Researcher: The surface this nanobody covers is a mostly helical patch on BolA, a DNA-binding transcriptional regulator from Acetobacteraceae.

The target sequence is: MGKSQMRLNRMKKIVETALAPQEMAIEDESHRHAHHSAVKHAEIGGGETHYRMVIVSQKFMGMNRVQRSRLVHELLREEFTTGLHALALTLKTPEEYESLPKIRP

The starting nanobody is: EVQLVESGGGLVQAGGSLRLSCVASGITIGNNWLAWYRQPPGNERDWVATIIKSLTLYADSVKGRFTVSRDNAKNTLYLQMNSLEPEDTATYYCWDATNNIWGQGTLVTVSS

Modeller: Numbering is sequential along each chain, with no antibody scheme. The structures are computed rather than measured, so every binding effect is a prediction.

Researcher: The first candidate is L55G, replacing a CDR2 leucine that rests against target R70 and E74. Is predicted binding tighter, looser or the same?

Modeller: Looser, with no reliable pose. Glycine probably leaves those side chains uncovered and makes the loop floppier.

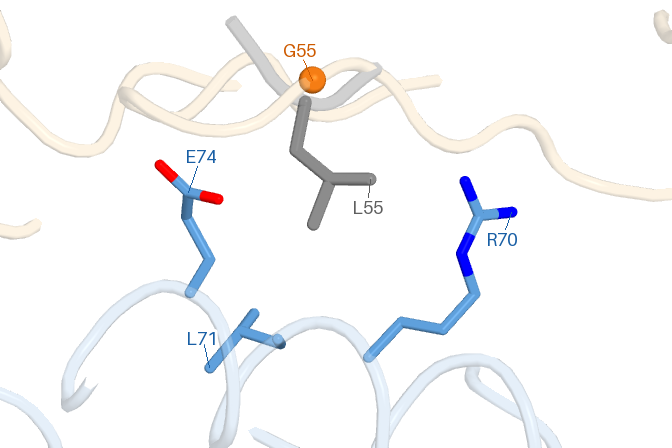
L55G laid onto the earlier pose near target R70 and E74, with the old side chain gray, the new orange and target residues blue. Each close-up shows one of several predicted models, with close polar atoms joined by dashes; the description keeps to bonds found in a majority of the models.

Researcher: CDR2's L57 meets target Q67 and R70. How would you characterise the prediction for L57I?

Modeller: Impaired binding, and an uncertain placement. Isoleucine branches nearer the backbone, which may fit this starting arrangement poorly.

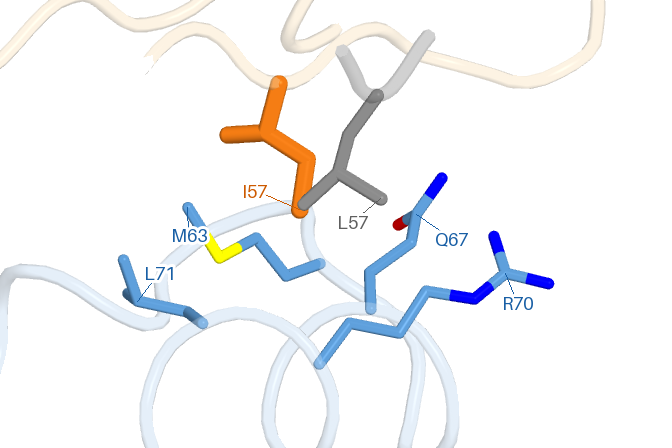
L57I near target Q67, R70 and L71.

Researcher: CDR2's S54 grazes target E74 and R77, and CDR3's A97 hydrogen-bonds through its backbone to target K59. Is S54P+A97W predicted tighter or looser than the running best?

Modeller: Looser, without a settled pose. Proline could strain the loop or tryptophan could crowd the interface; their effects aren't separable.

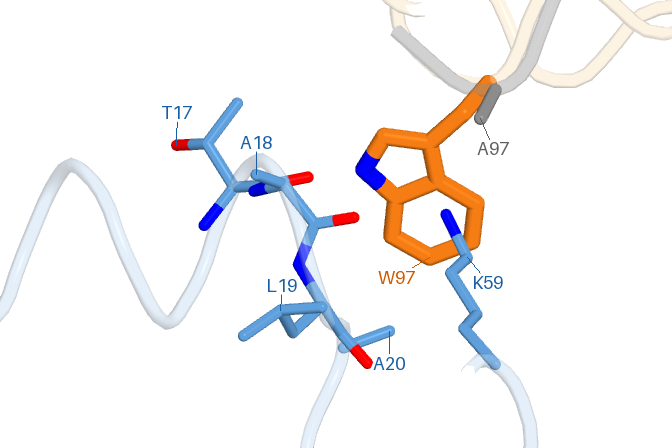
A97W laid onto the earlier pose near target A18 and K59.

Researcher: CDR2's T50 only brushes target M63 and L71. Would T50K help or hurt the modelled interaction?

Modeller: Hurt, and the docking becomes unreliable. A long, charged side chain probably sits badly among these hydrophobic neighbours.

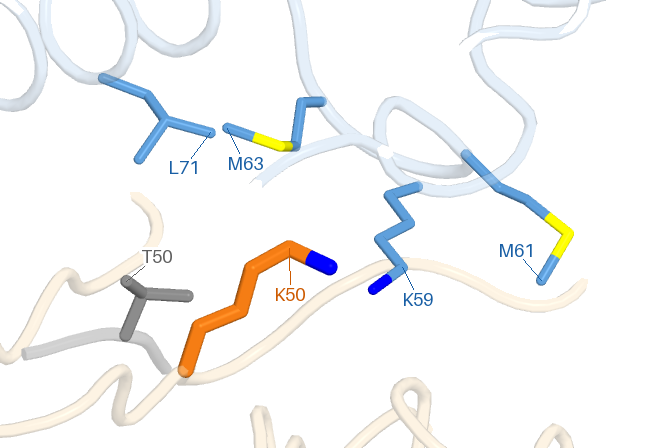
T50K near target M63 and L71.

Researcher: S54N+L55Q changes both CDR2 residues beside target E74. Does it gain or lose predicted affinity?

Modeller: It loses affinity, with no dependable pose. Losing leucine's hydrophobic surface could explain that, though either mutation may contribute.

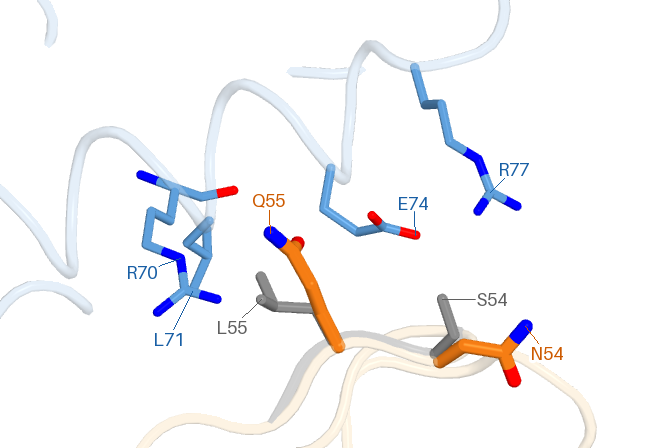
S54N+L55Q laid onto the earlier pose near target R70, E74 and R77.

Researcher: Does A97I, at the backbone bond to target K59, weaken or strengthen the predicted association?

Modeller: Weakens it, leaving the placement doubtful. There may be little room beyond alanine's methyl. The starting design remains the running best.

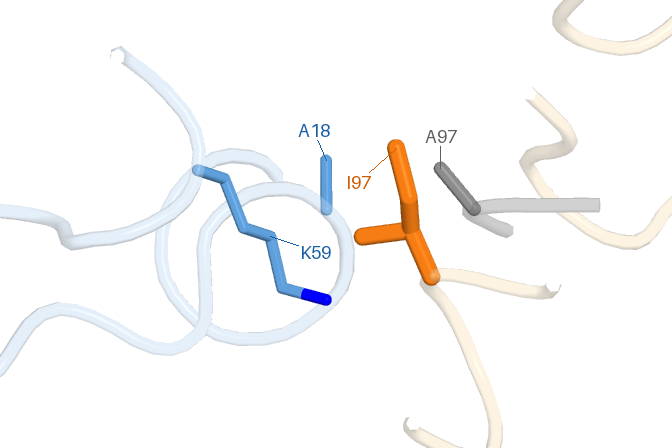
A97I near target A18 and K59.

Researcher: CDR2's I52 lies against target E74 and L75. What's the predicted verdict on I52Y?

Modeller: Much tighter, so it becomes the running best. Tyrosine reaches target A18, and the pose shifts. Binder Y37, L57 and W95 gain target M61, L71 and Q58 respectively. Binder L55 leaves R70, while L57 and Y58 let go of Q67. The ring seems to favor a seating with more hydrophobic contact.

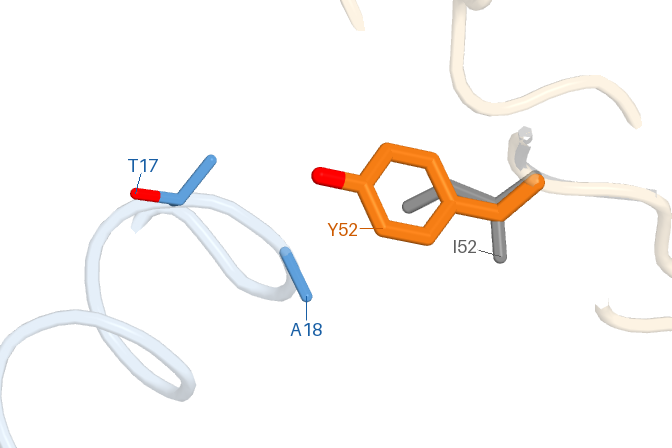
I52Y near target T17 and A18, with the old binder laid onto the new pose.

Researcher: CDR3's W95 now spans target Q58, K59 and M61. What outcome is computed for W95L?

Modeller: Severely impaired binding, with no clear pose. Leucine probably cannot cover what the broad indole ring does.

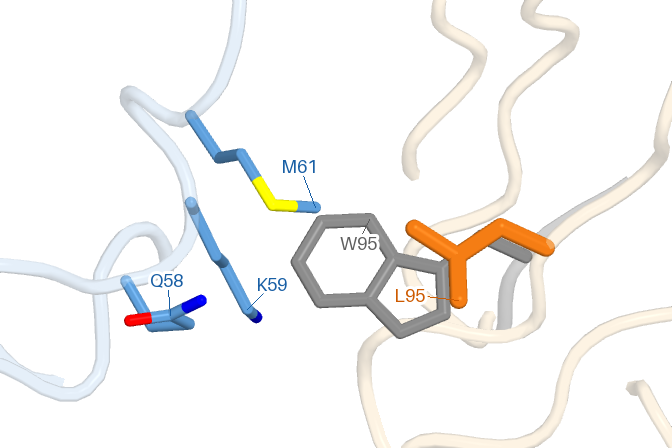
W95L near target Q58, K59 and M61.

Researcher: Binder L55 now contacts just target E74. Against the running best, is L55R predicted tighter or looser?

Modeller: Looser, although arginine forms a salt bridge with E74, hydrogen-bonds to its backbone and touches target L75. It also approaches the positive target R77, and binder W47 loses target G62. Repulsion and the cost of shedding water may outweigh the new bonds.

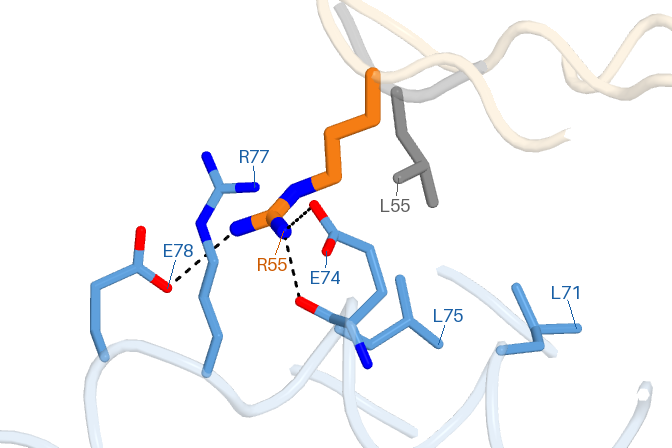
L55R near target E74, L75 and R77.

Researcher: Binder Y52 sits against target A18. Is Y52H expected to help or hurt?

Modeller: Hurt badly, and no convincing pose emerges. Histidine's smaller, more polar ring probably fills this spot poorly.

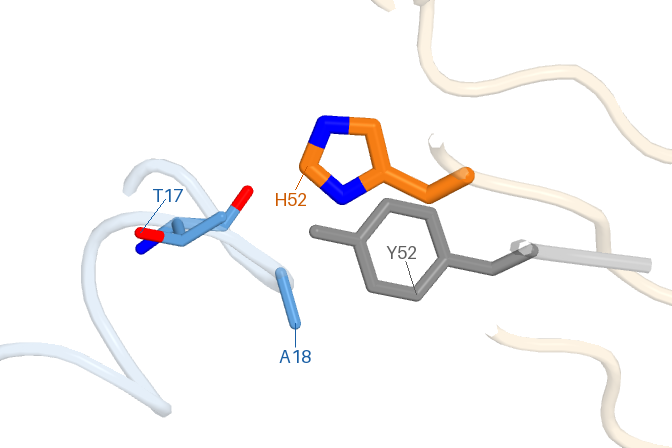
Y52H near target T17 and A18.

Researcher: CDR1's W33 contacts target A18, L19, K59 and L71, while W95 covers Q58, K59 and M61. Does W33Q+W95M gain or lose predicted affinity?

Modeller: It loses affinity. Glutamine only skims A18 and L71, and methionine holds no lasting contact. The pose shifts, restoring some starting contacts but separating binder Y37 from target M61. Losing aromatic surface is the likely cost, though neither mutation is isolated.

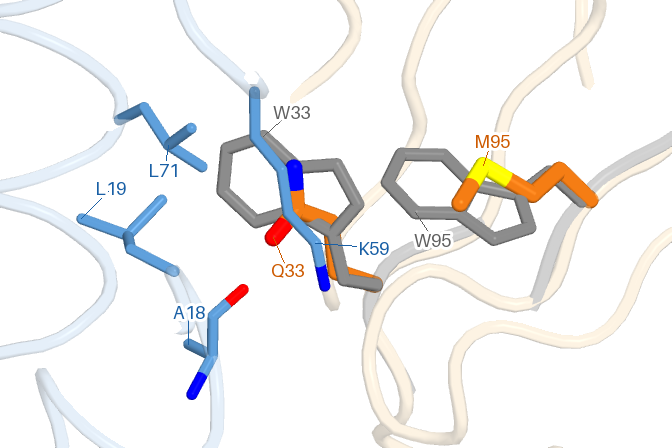
W33Q+W95M near target A18, L19, K59 and L71, with the old binder laid onto the new pose.

Researcher: Does L55I, at the contact with target E74, weaken or strengthen the modelled association?

Modeller: Neither, really, so it isn't kept. Isoleucine touches E74 and adds target L75, apparently an even trade between similar side chains.

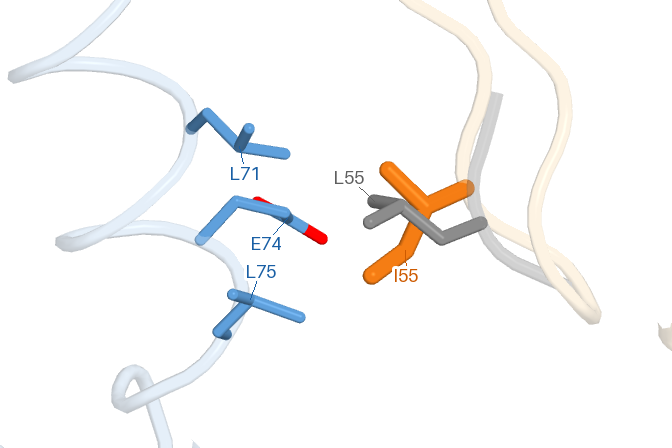
L55I near target E74 and L75.

Researcher: And L55N, at that same E74 contact: tighter, looser or the same?

Modeller: Much looser in the prediction. Asparagine keeps no persistent hold on the target, suggesting that this position needs hydrophobic bulk.

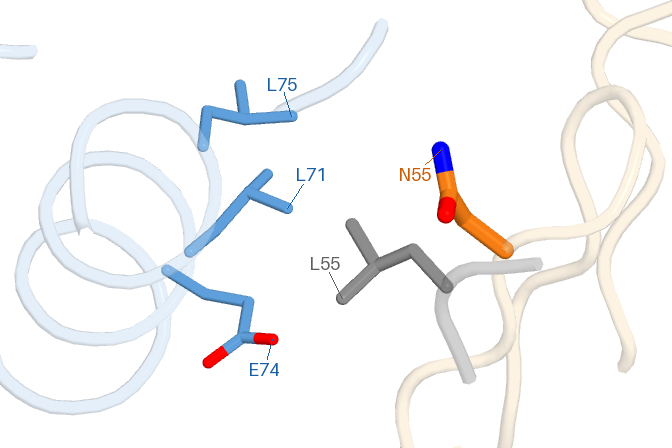
L55N near target L71, E74 and L75.

Researcher: Binder W33 touches target A18, L19, K59 and L71, and binder L57 touches L71. Characterise the prediction for W33F+L57I.

Modeller: Improved binding, and both mutations join the running best. Phenylalanine keeps all but A18, while isoleucine holds L71 and adds target R70. The pair may fit more snugly, but neither gets individual credit. L57I's earlier setback came in a different pose.

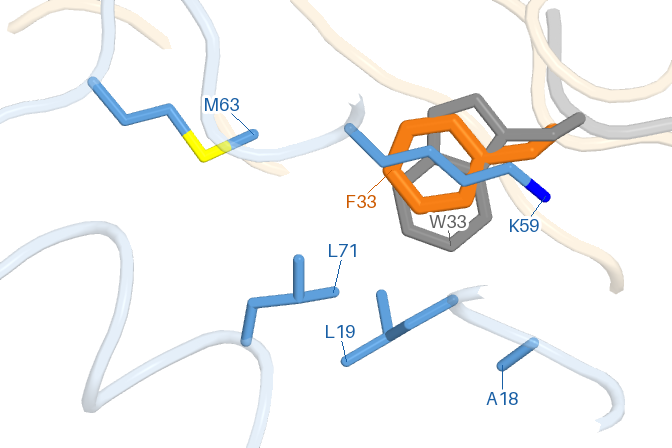
W33F near target A18, L19, K59 and L71.

Researcher: Binder Y52 now touches target A18 and L75. Is Y52P predicted tighter or looser than this running best?

Modeller: Far looser, with no trustworthy placement. Proline lacks the reach of tyrosine and may distort CDR2.

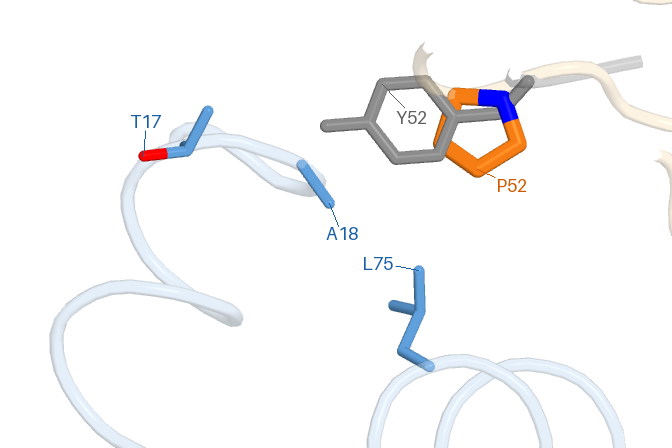
Y52P near target A18 and L75.

Researcher: Binder L55 now meets both target E74 and L75. Would L55I help or hurt here?

Modeller: Help, by the prediction, so it enters the running best. It touches the same two residues, so the contacts don't explain the gain. The changes at binder positions 33 and 57 may have altered which shape fits.

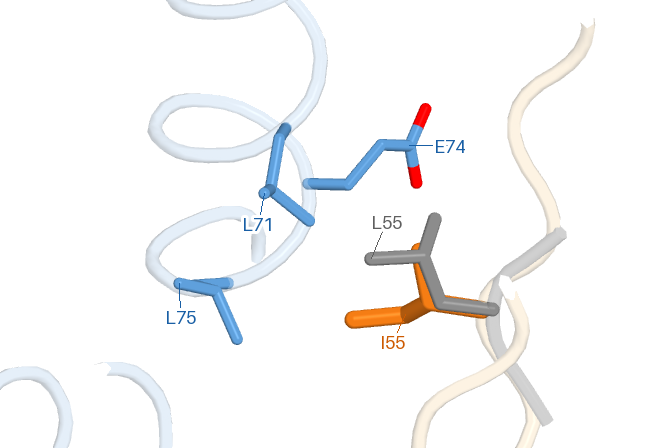
L55I near target L71, E74 and L75.

Researcher: Binder F33 nestles against target L19, K59 and L71. Does F33D gain or lose predicted affinity?

Modeller: It loses a great deal, and the pose is unresolved. Burying a charge beside two leucines probably costs more than K59 could repay.

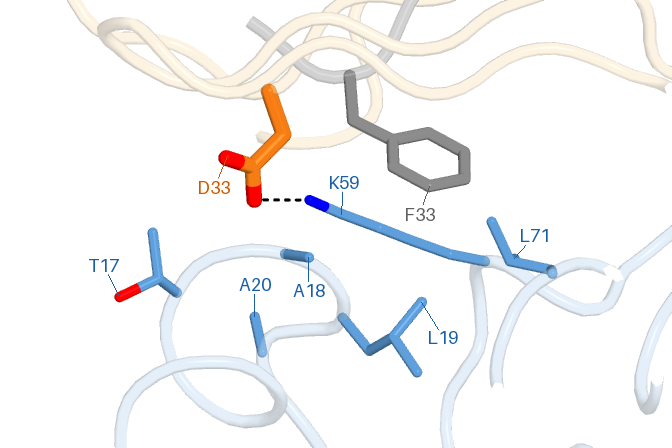
F33D near target L19, K59 and L71.

Researcher: Does Y52W, at the contact with target A18 and L75, weaken or strengthen the computed association?

Modeller: Weakens it. Tryptophan keeps both and adds target T17, so the contacts offer no explanation. The larger ring may fit less comfortably.

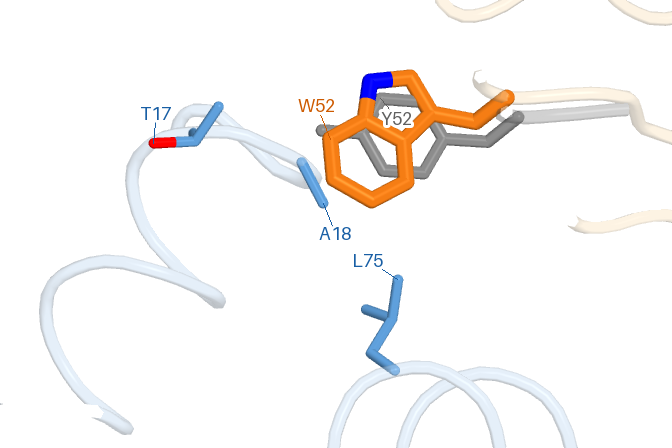
Y52W near target T17, A18 and L75.

Researcher: What's the predicted verdict on Y52T, replacing that same tyrosine?

Modeller: Much looser. Threonine makes no stable contact, probably being too short. Binder Y58 gains a backbone hydrogen bond to target R70, but binder F33 loses target L19 and W47 loses G62.

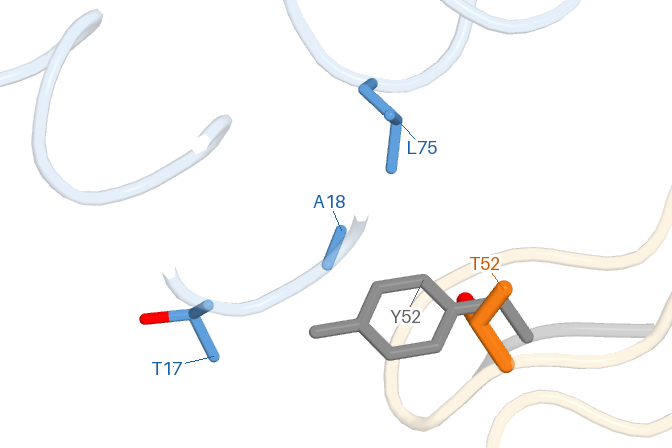
Y52T near target A18 and L75.

Researcher: Which design comes out best overall?

Modeller: W33F+I52Y+L55I+L57I, with a confidently modelled interface and far better predicted binding than the start.

Its sequence is: EVQLVESGGGLVQAGGSLRLSCVASGITIGNNFLAWYRQPPGNERDWVATIYKSITIYADSVKGRFTVSRDNAKNTLYLQMNSLEPEDTATYYCWDATNNIWGQGTLVTVSS

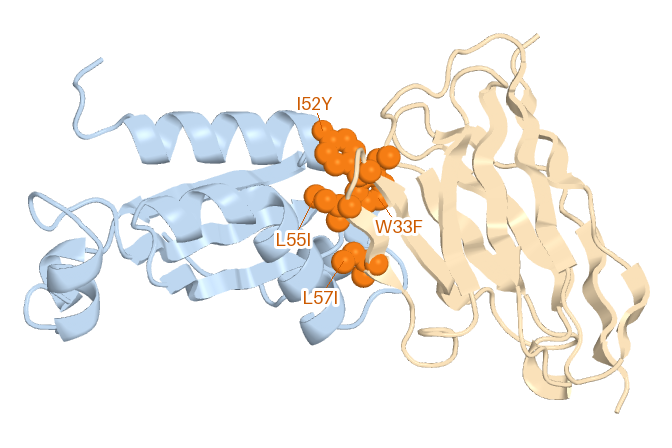
The final complex, with the target pale blue, the binder pale orange and the side chains that differ from the start as orange spheres.

Researcher: What does this target want from a binder?

Modeller: The predictions favor hydrophobic and aromatic cover. That means tyrosine at binder position 52 against target A18 and L75, an aromatic such as phenylalanine at 33 against L19, K59 and L71, and tryptophan at 95 across Q58, K59 and M61. With those in place, isoleucines suit 55 and 57, covering target R70, L71, E74 and L75. Framework Y37, W47 and W102 meet the target's loop from M61 to M63, though none is varied here.

The predictions disfavor charge at binder positions 33, 50 and 55, glycine or polar residues at 55, bulk at 97, and smaller or larger substitutes for Y52. Extra contacts, even a salt bridge, need not improve predicted binding, and a mutation's effect can change with the residues around it.